Biochemist: The target is a VOC family protein from Sporosarcina, or possibly one domain of it: MLFEKIDTVFIPVRNLDSALHFYVDVLGGTPGWKDDNGVYQAVTFGDTSVTLCTNQHEHEQQTNRSLFSLYTASIVEAQAYLTSHGTDVSNIMEDGAKYLIAQDPDGNRIEVCSY
The starting binder is an antibody Fv: VH: DVQLQESGPSLVKPSQTLSLTCSVTGDPITNGAWSWIRKFPGNRLEYMGYVITTGNTRYNPSLKSRISITRDTSKNQYYLDLNSVTTEDTATYYCANNLGEYWGQGTLVTVSA VL: DIVLTQSPATLSVTPGNSVSLSCRASQSEDVVLHWYQQKSHESPRLLIKFTKYLDSGIPSRFSGSGSGTDFTLSINSVETEDFGMYFCQQVNQNSVTFGGGTKLEIK

Structure prediction before any mutation:
């Protein structure tokens, strides 16, 4: 197969420190590689990673679509956890699976789902 | 270690605005959520509201018309304003992080003519 | 609005005995609870978060359990330092509410 896997999802952020607090301390991701100039920082979730990047924020338009989705075994616990950590989260919705929409510190939309 | 300290008046007249400050050390208030809780005579706790990393707020619906929570990230402080107070607003006011791990010592505010 | 009903309102116990404190939610949707202790003239202290997880530094004689609408804080072998008020708290996207409390006192 020519395209073997999704390598990463790039996430535009204003401030790496604030973003790392969210993706590492709140979501539980593991910091990975980073570049020498402080523009890129990878954060790993299981076998896949996202890459925080600072060089695109001024030109990004916010969208109403989620950048990626995180799986959780308990959507109710995830919602309470995120709310308690200051994350802006939606009601739990259901369309086949249960899901909610969370926002990172820069307003990037992330789905959290359970099935 | 994170520490929180409430400050403000201990006596407020009815119809006035109750204004309190929470000073936070040991963690930036841009991390996480920061809340106000009050304890009435008779040991009843009421969650008043919180401010999150983006500056957005969430308020207890029973207080929504009267409450404002704001912050000053340069001073690492966040604030409570409760408008149009009555004697029923007499309580000990606490600031805390929203997870409830760290609490201020509490400040008694009496609303009396 | 979710109402949390704590029972009993007062629980008298001899140190060394074990007790269970009840918190019941008014709605059947899944609820996640936190438990707090408050002694006289002190601020509340988080004991149990997310129904069952001990907060850092809390003695292992405390435990939390429950699901649905029925939740329990258990204290195995109550010590004299455990007397005081105990509150449950629920958090969801619409509200944060506390129970009315249970006073744990020496028998």
């Amino acid at each position: 197969m020519l395209f073997e896997k999704i390598d990463t999802v790039f996430i535009p952020v204003r401030n790496l420190d604030s973003a790392l607090h969210f993706y590492v301390d709140v979501l539980g991701g593991t910091p990975g590689w980073k570049d020498d100039n402080g523009v890129y920082q990878a954060v790993t979730f299981g076998d896949t990673s996202v890459t925080l990047c600072t060089n695109q924020h001024e030109h990004e338009q916010q969208t109403n679509r989620s950048l990626f989705s995180l799986y959780t075994a308990s959507i109710v616990e995830a919602q309470a956890y995120l709310t308690s950590h200051g994350t802006d989260v939606s009601n739990i919705m259901e369309d086949g699976a249960k899901y909610l929409i969370a926002q990172d510190p820069d307003g990037n939309r992330i789905e959290v789902c359970s099935y | 270690d994170v520490q929180l300290q409430e400050s403000g008046p201990s006596l407020v007249k009815p119809s006035q605005t109750l204004s309190l400050t929470c000073s936070v050390t040991g963690d930036p208030i841009t991390n996480g959520a920061w809340s106000w809780i009050r304890k009435f005579p008779g040991n009843r706790l009421e969650y008043m509201g919180y401010v999150i990393t983006t500056g957005n707020t969430r308020y207890n619906p029973s207080l929504k018309s009267r409450i404002s929570i704001t912050r000053d990230t340069s001073k690492n402080q966040y604030y409570l304003d409760l408008n149009s107070v009555t004697t029923e607003d007499t309580a000990t006011y606490y600031c805390a992080n929203n997870l409830g791990e760290y609490w201020g010592q509490g400040t008694l505010v009496t609303v009396s003519a | 609005d979710i109402v949390l009903t704590q029972s009993p309102a007062t629980l008298s116990v001899t140190p060394g005995n074990s007790v269970s404190l009840s918190c019941r939610a008014s709605q059947s949707e899944d609820v996640v609870l936190h438990w707090y202790q408050q002694k006289s003239h002190e601020s509340p202290r988080l004991l149990i978060k997310f129904t069952k997880y001990l907060d850092s530094g809390i003695p292992s004689r405390f435990s939390g359990s429950g699901s649905g609408t029925d939740f329990t804080l258990s204290i195995n072998s109550v010590e004299t330092e455990d007397f005081g008020m105990y509150f449950c708290q629920q958090v969801n996207q619409n509200s944060v509410t506390f129970g009315g409390g249970t006073k744990l006192e020496i028998k």
Where does it sit?

Structural biologist: On the target's helical residues His21, Val76, Glu77 and Gln79 to His85, and on the loop from Gly86 to Asn91. Antibody residues carry H: or L: for heavy or light and are numbered sequentially along each chain; unprefixed residues are the target's. None of these binders has been made or tested, so every structure and outcome is a prediction.

Biochemist: The first mutant combines H:A33P, L:D30F and L:V32D. H:Ala33 grazes Ser84 to Gly86, L:Asp30 rests on Val76, and L:Val32 on Val76 and Ala80. Does this weaken or strengthen the grip?

Structural biologist: It is predicted to weaken it greatly, so the starting design stays. The mutant has no reliable pose from which to read contacts. A charge against nonpolar Val76 and Ala80 could be costly, as could a proline constraining CDR-H1, but the three effects can't be separated.

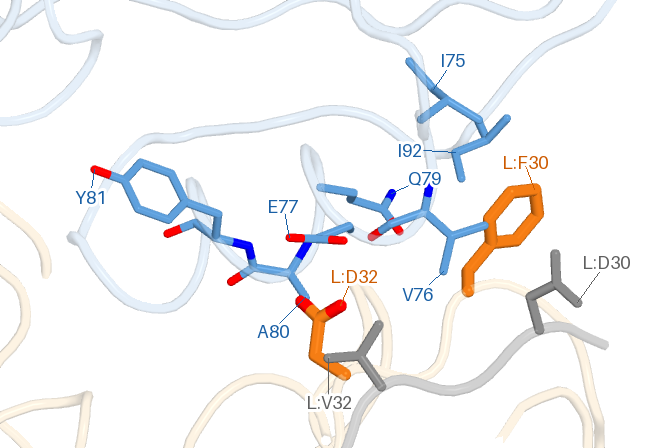
L:V32D and L:D30F laid onto the starting pose near Val76 and Ala80, with old side chains gray, new ones orange and target residues blue. Throughout, dashed lines are the polar contacts of just the one model drawn; the text counts only contacts that most of the models share.

Biochemist: H:Asn31, in CDR-H1, lies against His21. Say what H:N31R does to the interaction.

Structural biologist: It tightens it in the prediction, giving the best design so far. Arginine also lies against His21. Its longer side chain may cover the ring better, though no new contact explains the gain.

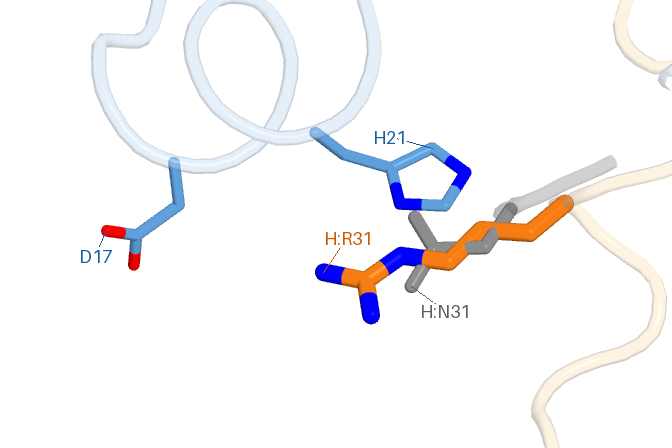
H:N31R with the target's Asp17 and His21.

Biochemist: L:Tyr53, in CDR-L2, only brushes Glu77. With L:Y53K, would the binder hold on more firmly?

Structural biologist: No, about as firmly as before, by the prediction, so tyrosine stays. Lysine does form a salt bridge with Glu77, but an exposed ion pair may barely repay the cost of displacing water.

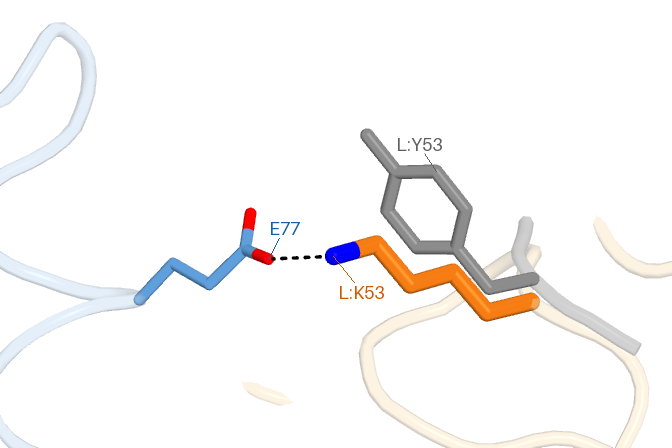
L:Y53K with the target's Glu77.

Biochemist: H:Gly32, in CDR-H1, skims His85 and Gly86. Does H:G32D compromise recognition?

Structural biologist: Yes, predicted recognition suffers, and we keep glycine. Aspartate only grazes Ser84 and His85. The backbone of H:Arg31 gains a hydrogen bond to His21, but H:Tyr50 leaves Thr83 and H:Asn98 leaves Ser84. I suspect that adding a side chain here disturbs the fit.

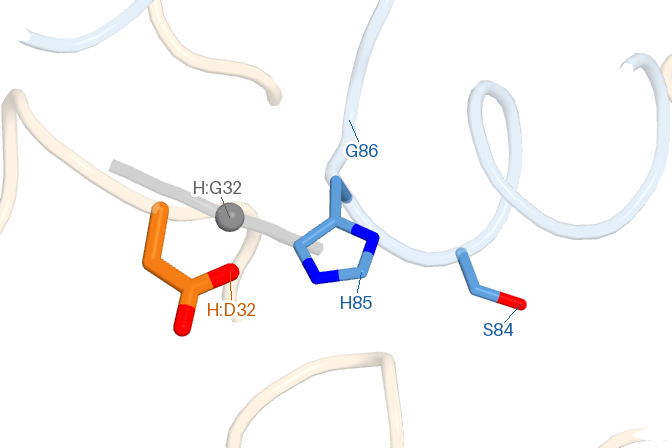
H:G32D with the target's Ser84, His85 and Gly86.

Biochemist: H:Ile52, in CDR-H2, sits against Gly86 and Asp88. Would H:I52M hurt the grip?

Structural biologist: Yes, it is expected to weaken binding and is dropped. Methionine touches the same two residues. Elsewhere, new contacts include a salt bridge from H:Arg58 to Asp88, while H:Tyr50 loses Thr83 and L:Gln93 loses a hydrogen bond to the Ile92 backbone. That mixed exchange doesn't clearly explain the loss.

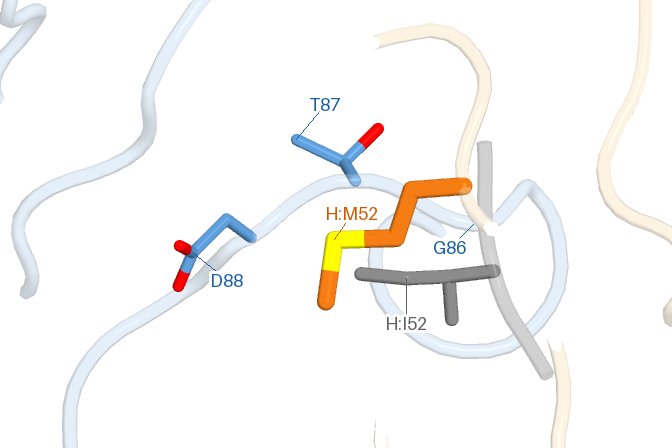
H:I52M with the target's Gly86, Thr87 and Asp88.

Biochemist: L:Asp30, in CDR-L1, rests on Val76. Does L:D30E weaken or strengthen the grip?

Structural biologist: Neither; the predicted grip is essentially unchanged, and aspartate stays. Glutamate keeps both the charge and the Val76 contact. L:Gln93 gains contacts with Gln79 and Asn91, perhaps offsetting its lost bond to Ile92 and the departure of H:Tyr50 from Thr83.

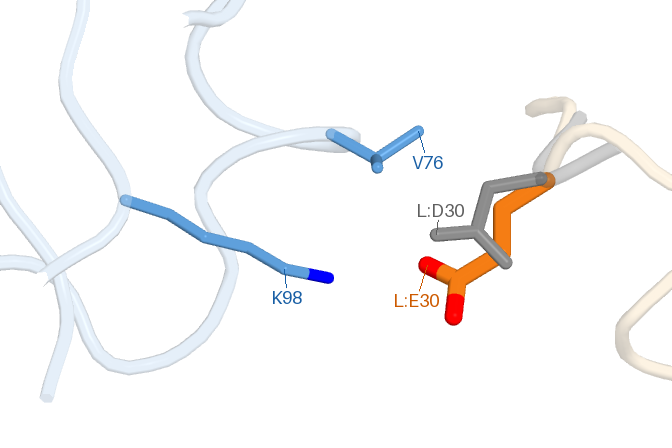
L:D30E with the target's Val76 and Lys98.

Biochemist: Back to H:Ile52, against Gly86 and Asp88. What does H:I52N do to the interaction?

Structural biologist: It tightens the modelled interaction, and this becomes the best design so far. Asparagine stays against Gly86 and hydrogen-bonds to its backbone and to Asp88. Nearby H:Thr54 now bonds to Asp88 too. This polar loop seems to suit a short hydrogen-bonding side chain better than isoleucine or methionine, which can only lean on it.

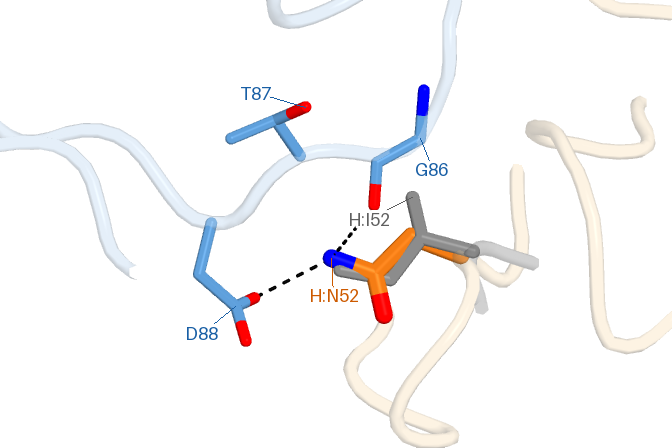
H:I52N with the target's Gly86, Thr87 and Asp88.

Biochemist: L:Phe50, in CDR-L2, now lies against Glu77 and Tyr81. With L:F50G, would the binder hold on more firmly?

Structural biologist: No, far less firmly, the prediction says, so phenylalanine stays. Glycine hardly reaches Glu77 and loses Tyr81. Removing the ring probably uncovers a broad patch of helix, and glycine may also make the antibody loop floppier.

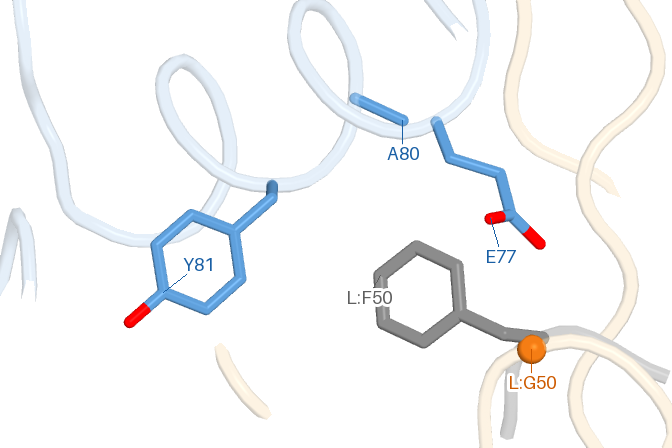
L:F50G with the target's Glu77, Ala80 and Tyr81.

Biochemist: H:Asn98, in CDR-H3, makes only glancing contact with Thr83 and Ser84. Does H:N98L compromise recognition?

Structural biologist: No, predicted recognition improves, and this is now the best design so far. Leucine packs against both residues. L:Phe50 also settles on Ala80, L:Val91 on Thr83 and L:Gln93 on Gln79, although H:Tyr50 loses Thr83 and the Ile92 bond goes. A nonpolar side chain probably fills this space better than an amide with no hydrogen bond to the target.

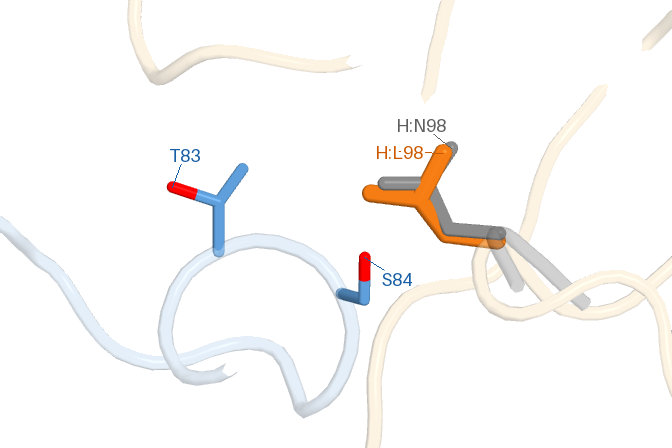
H:N98L with the target's Thr83 and Ser84.

Biochemist: Take H:T54S, H:L99A and L:Y53K together. H:Thr54 hydrogen-bonds to Asp88, H:Leu99 rests on Ser84, and L:Tyr53 brushes Glu77. Would this mutant hurt the grip?

Structural biologist: No, it is predicted to improve it, and all three enter the best design so far. Serine keeps the Asp88 bond, alanine only skims Ser84, and lysine pairs with Glu77, while L:Val32 loses Ala80. The salt bridge is a tempting explanation, but L:Y53K alone made no real difference earlier, so no single mutation can take the credit.

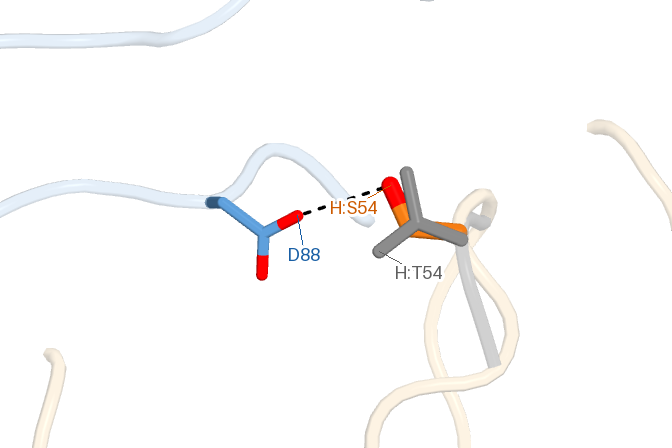
H:T54S with the target's Asp88.

Biochemist: H:Asn56, in CDR-H2, also hydrogen-bonds to Asp88. Does H:N56R weaken or strengthen the grip?

Structural biologist: Neither, in the prediction, so asparagine stays. Arginine replaces the hydrogen bond with a salt bridge. Asp88 already has several partners, and the added attraction may only balance the cost of pinning down a long side chain.

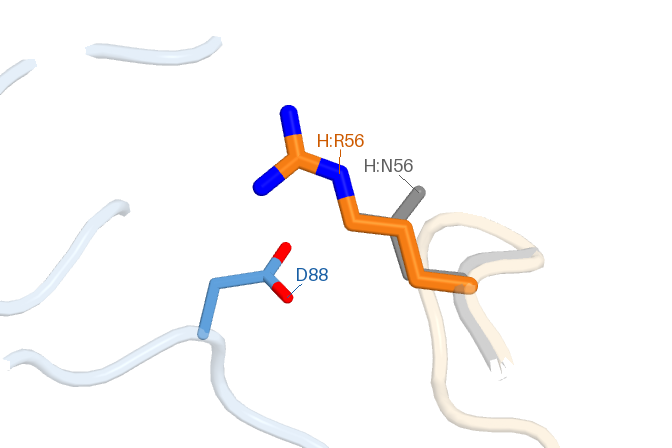
H:N56R with the target's Asp88.

Biochemist: L:Val96, in CDR-L3, has no consistent contact with the target. Say what L:V96Y does.

Structural biologist: Nothing notable; the modelled interaction holds, and we keep valine. Tyrosine just reaches Thr83, and H:Gly32 gains a backbone hydrogen bond with His85. But L:Val91 loses Thr83 and L:Gln93 its packing on Asn91, so the changes may cancel.

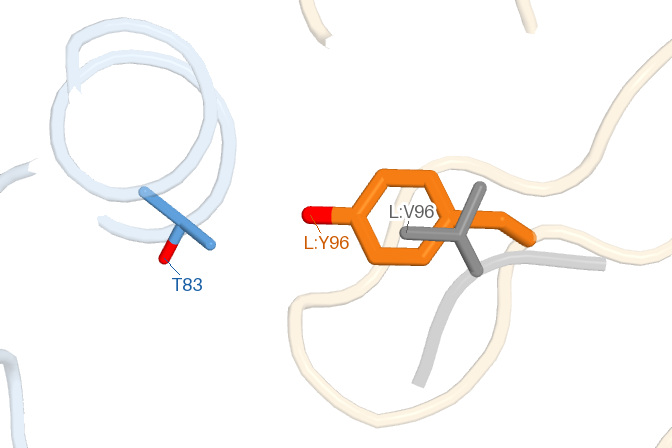
L:V96Y with the target's Thr83.

Biochemist: L:Leu33, in CDR-L1, also lacks a lasting target contact. With L:L33I, would the binder hold on more firmly?

Structural biologist: No, it is expected to hold about as firmly, and leucine stays. Isoleucine doesn't engage the target either, so this conservative swap probably leaves the binding surface alone.

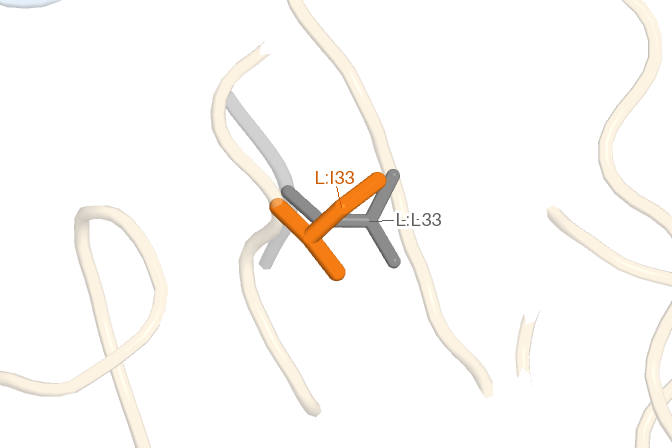
L:L33I, with no target residue close enough to draw.

Biochemist: Consider H:N52G, L:V32I and L:V91I together. H:Asn52 touches Gly86 and bonds to Asp88, L:Val32 rests on Val76, and L:Val91 on Thr83. Is recognition compromised?

Structural biologist: Yes, severely in the prediction, and none is kept. Glycine only grazes Gly86, and both H:Gly52 and H:Ser54 lack the former bonds to Asp88. L:Ile32 touches Val76, Glu77 and Ala80, while L:Ile91 stays on Thr83. The broken Asp88 network is my suspect, given the earlier gain from asparagine, but crowding by the isoleucines can't be excluded.

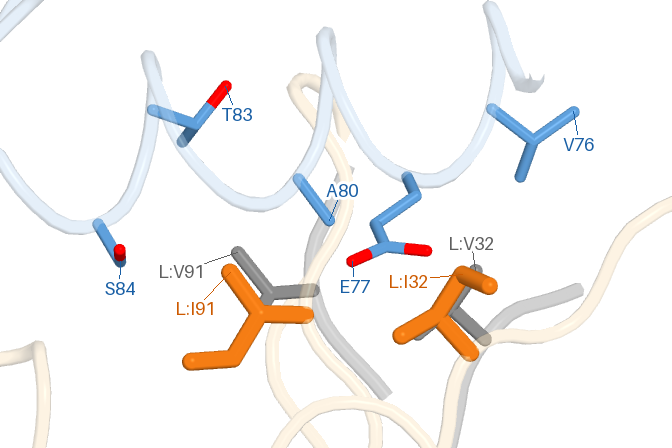
L:V32I and L:V91I with the target's Val76, Glu77, Ala80 and Thr83.

Biochemist: L:Gln93, in CDR-L3, hydrogen-bonds to Gln79 and Asn91 and lies against them, Val89 and Ser90. Would L:Q93K hurt the grip?

Structural biologist: No, predicted binding holds steady, and glutamine stays. Lysine keeps the packing but neither hydrogen bond. Other contacts shuffle: the Glu77 salt bridge goes, for instance, and H:Ala99 gains a backbone bond with Ser84. The glutamine's bonds seem to add little on balance.

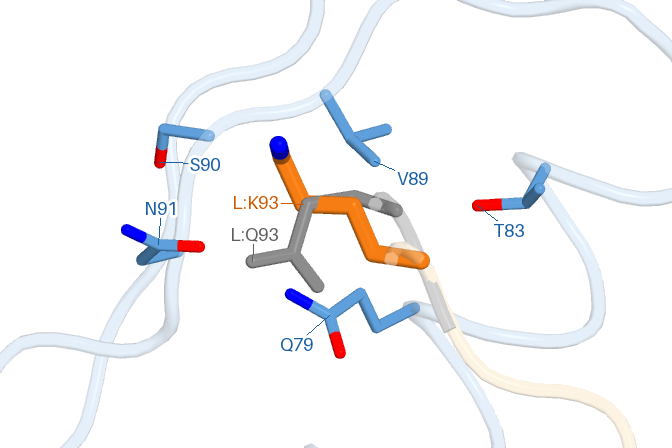
L:Q93K with the target's Gln79, Val89, Ser90 and Asn91.

Biochemist: L:Val31, in CDR-L1, brushes Val76. Does L:V31A weaken or strengthen the grip?

Structural biologist: Neither; the computed grip is much the same, so valine stays. Alanine brushes Val76 too, and L:Gln93 loses its bond to Gln79. So marginal a contact probably offers little to lose by trimming.

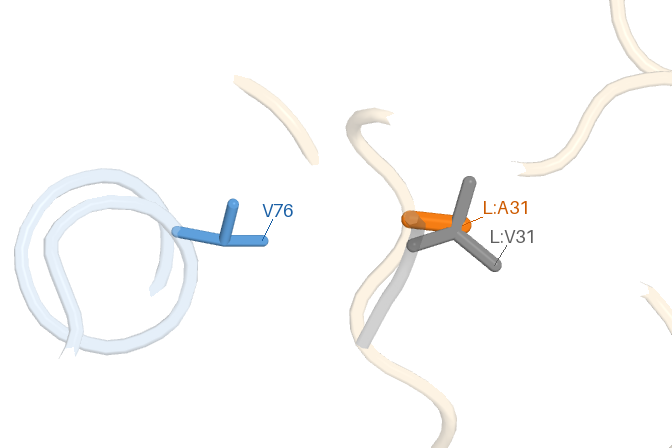
L:V31A with the target's Val76.

Biochemist: Return to H:Gly32, skimming His85 and Gly86. What does H:G32Y do to the interaction?

Structural biologist: It loosens it in the prediction, and glycine remains. Tyrosine finds no stable target contact, and Ala80 passes from L:Phe50 to L:Val32. Since both aspartate and tyrosine do worse, I infer that this spot has little room or needs a backbone shape that glycine adopts easily.

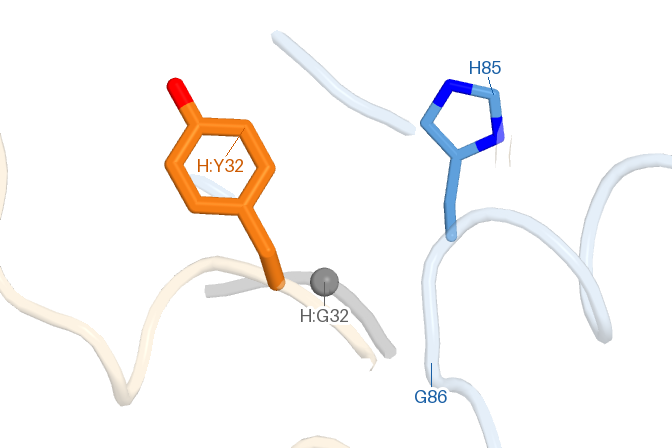
H:G32Y with the target's His85 and Gly86.

Biochemist: L:Gln93 still bonds to Gln79 and Asn91 and touches Val89 and Ser90. With L:Q93P, would the binder hold on more firmly?

Structural biologist: No, about as firmly, by the prediction, so glutamine is retained. Proline touches Gln79 and Val89 but gives up Ser90, Asn91 and both hydrogen bonds. Together with the lysine result, that suggests a tolerant position despite its many contacts.

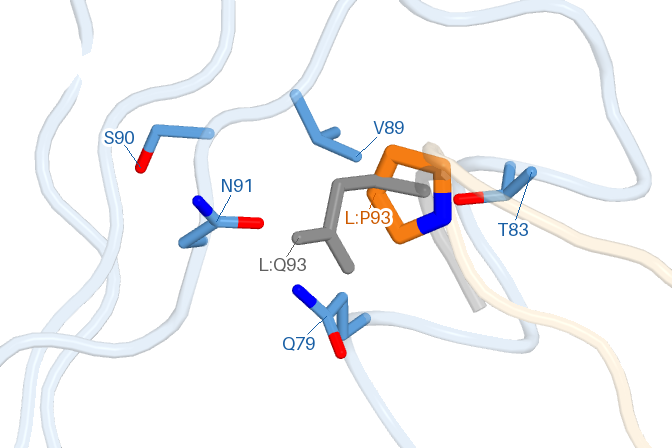
L:Q93P with the target's Gln79, Val89, Ser90 and Asn91.

Biochemist: Which design is best overall?

Structural biologist: The one carrying H:N31R, H:I52N, H:T54S, H:N98L, H:L99A and L:Y53K. Its modelled interface is confident, and it is predicted to bind far better than the start. Its sequence is: VH: DVQLQESGPSLVKPSQTLSLTCSVTGDPITRGAWSWIRKFPGNRLEYMGYVNTSGNTRYNPSLKSRISITRDTSKNQYYLDLNSVTTEDTATYYCANLAGEYWGQGTLVTVSA VL: DIVLTQSPATLSVTPGNSVSLSCRASQSEDVVLHWYQQKSHESPRLLIKFTKKLDSGIPSRFSGSGSGTDFTLSINSVETEDFGMYFCQQVNQNSVTFGGGTKLEIK

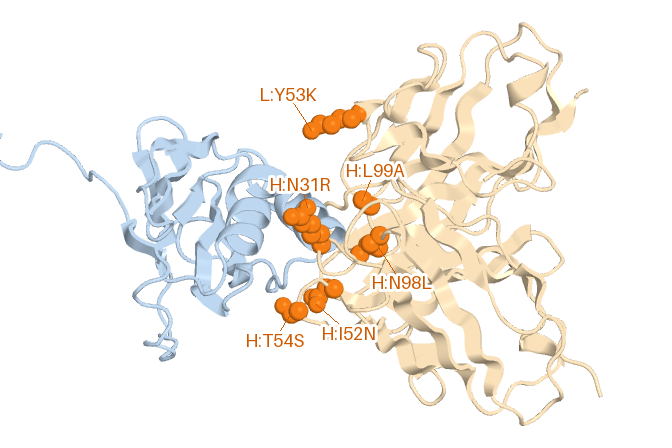
The final complex, with the target pale blue, the binder pale orange and side chains that differ from the start as orange spheres.

Biochemist: What does this target want from a binder?

Structural biologist: The predictions favor nonpolar packing on the helix and hydrogen bonds to the loop. On the helix, that means the ring of L:Phe50 over Glu77, Ala80 and Tyr81, and H:Leu98 on Thr83 and Ser84, with L:Val32 on Val76 and L:Val91 on Thr83 alongside. On the loop, short polar side chains at H:52, H:54 and H:56 surround Asp88, while H:Thr53 bonds to the Gly86 backbone. At His21, arginine is preferred to asparagine at H:31.

They disfavor stripping the ring from L:50, replacing H:Gly32 with aspartate or tyrosine, and putting a greasy side chain at H:52. Both triple mutants containing H:N52G or L:V32D fare very badly, though the blame is unresolved. Single mutations that add a salt bridge to Glu77 or Asp88 bring no clear predicted gain, and L:93 tolerates losing its hydrogen bonds, so a contact's presence alone says little about its worth.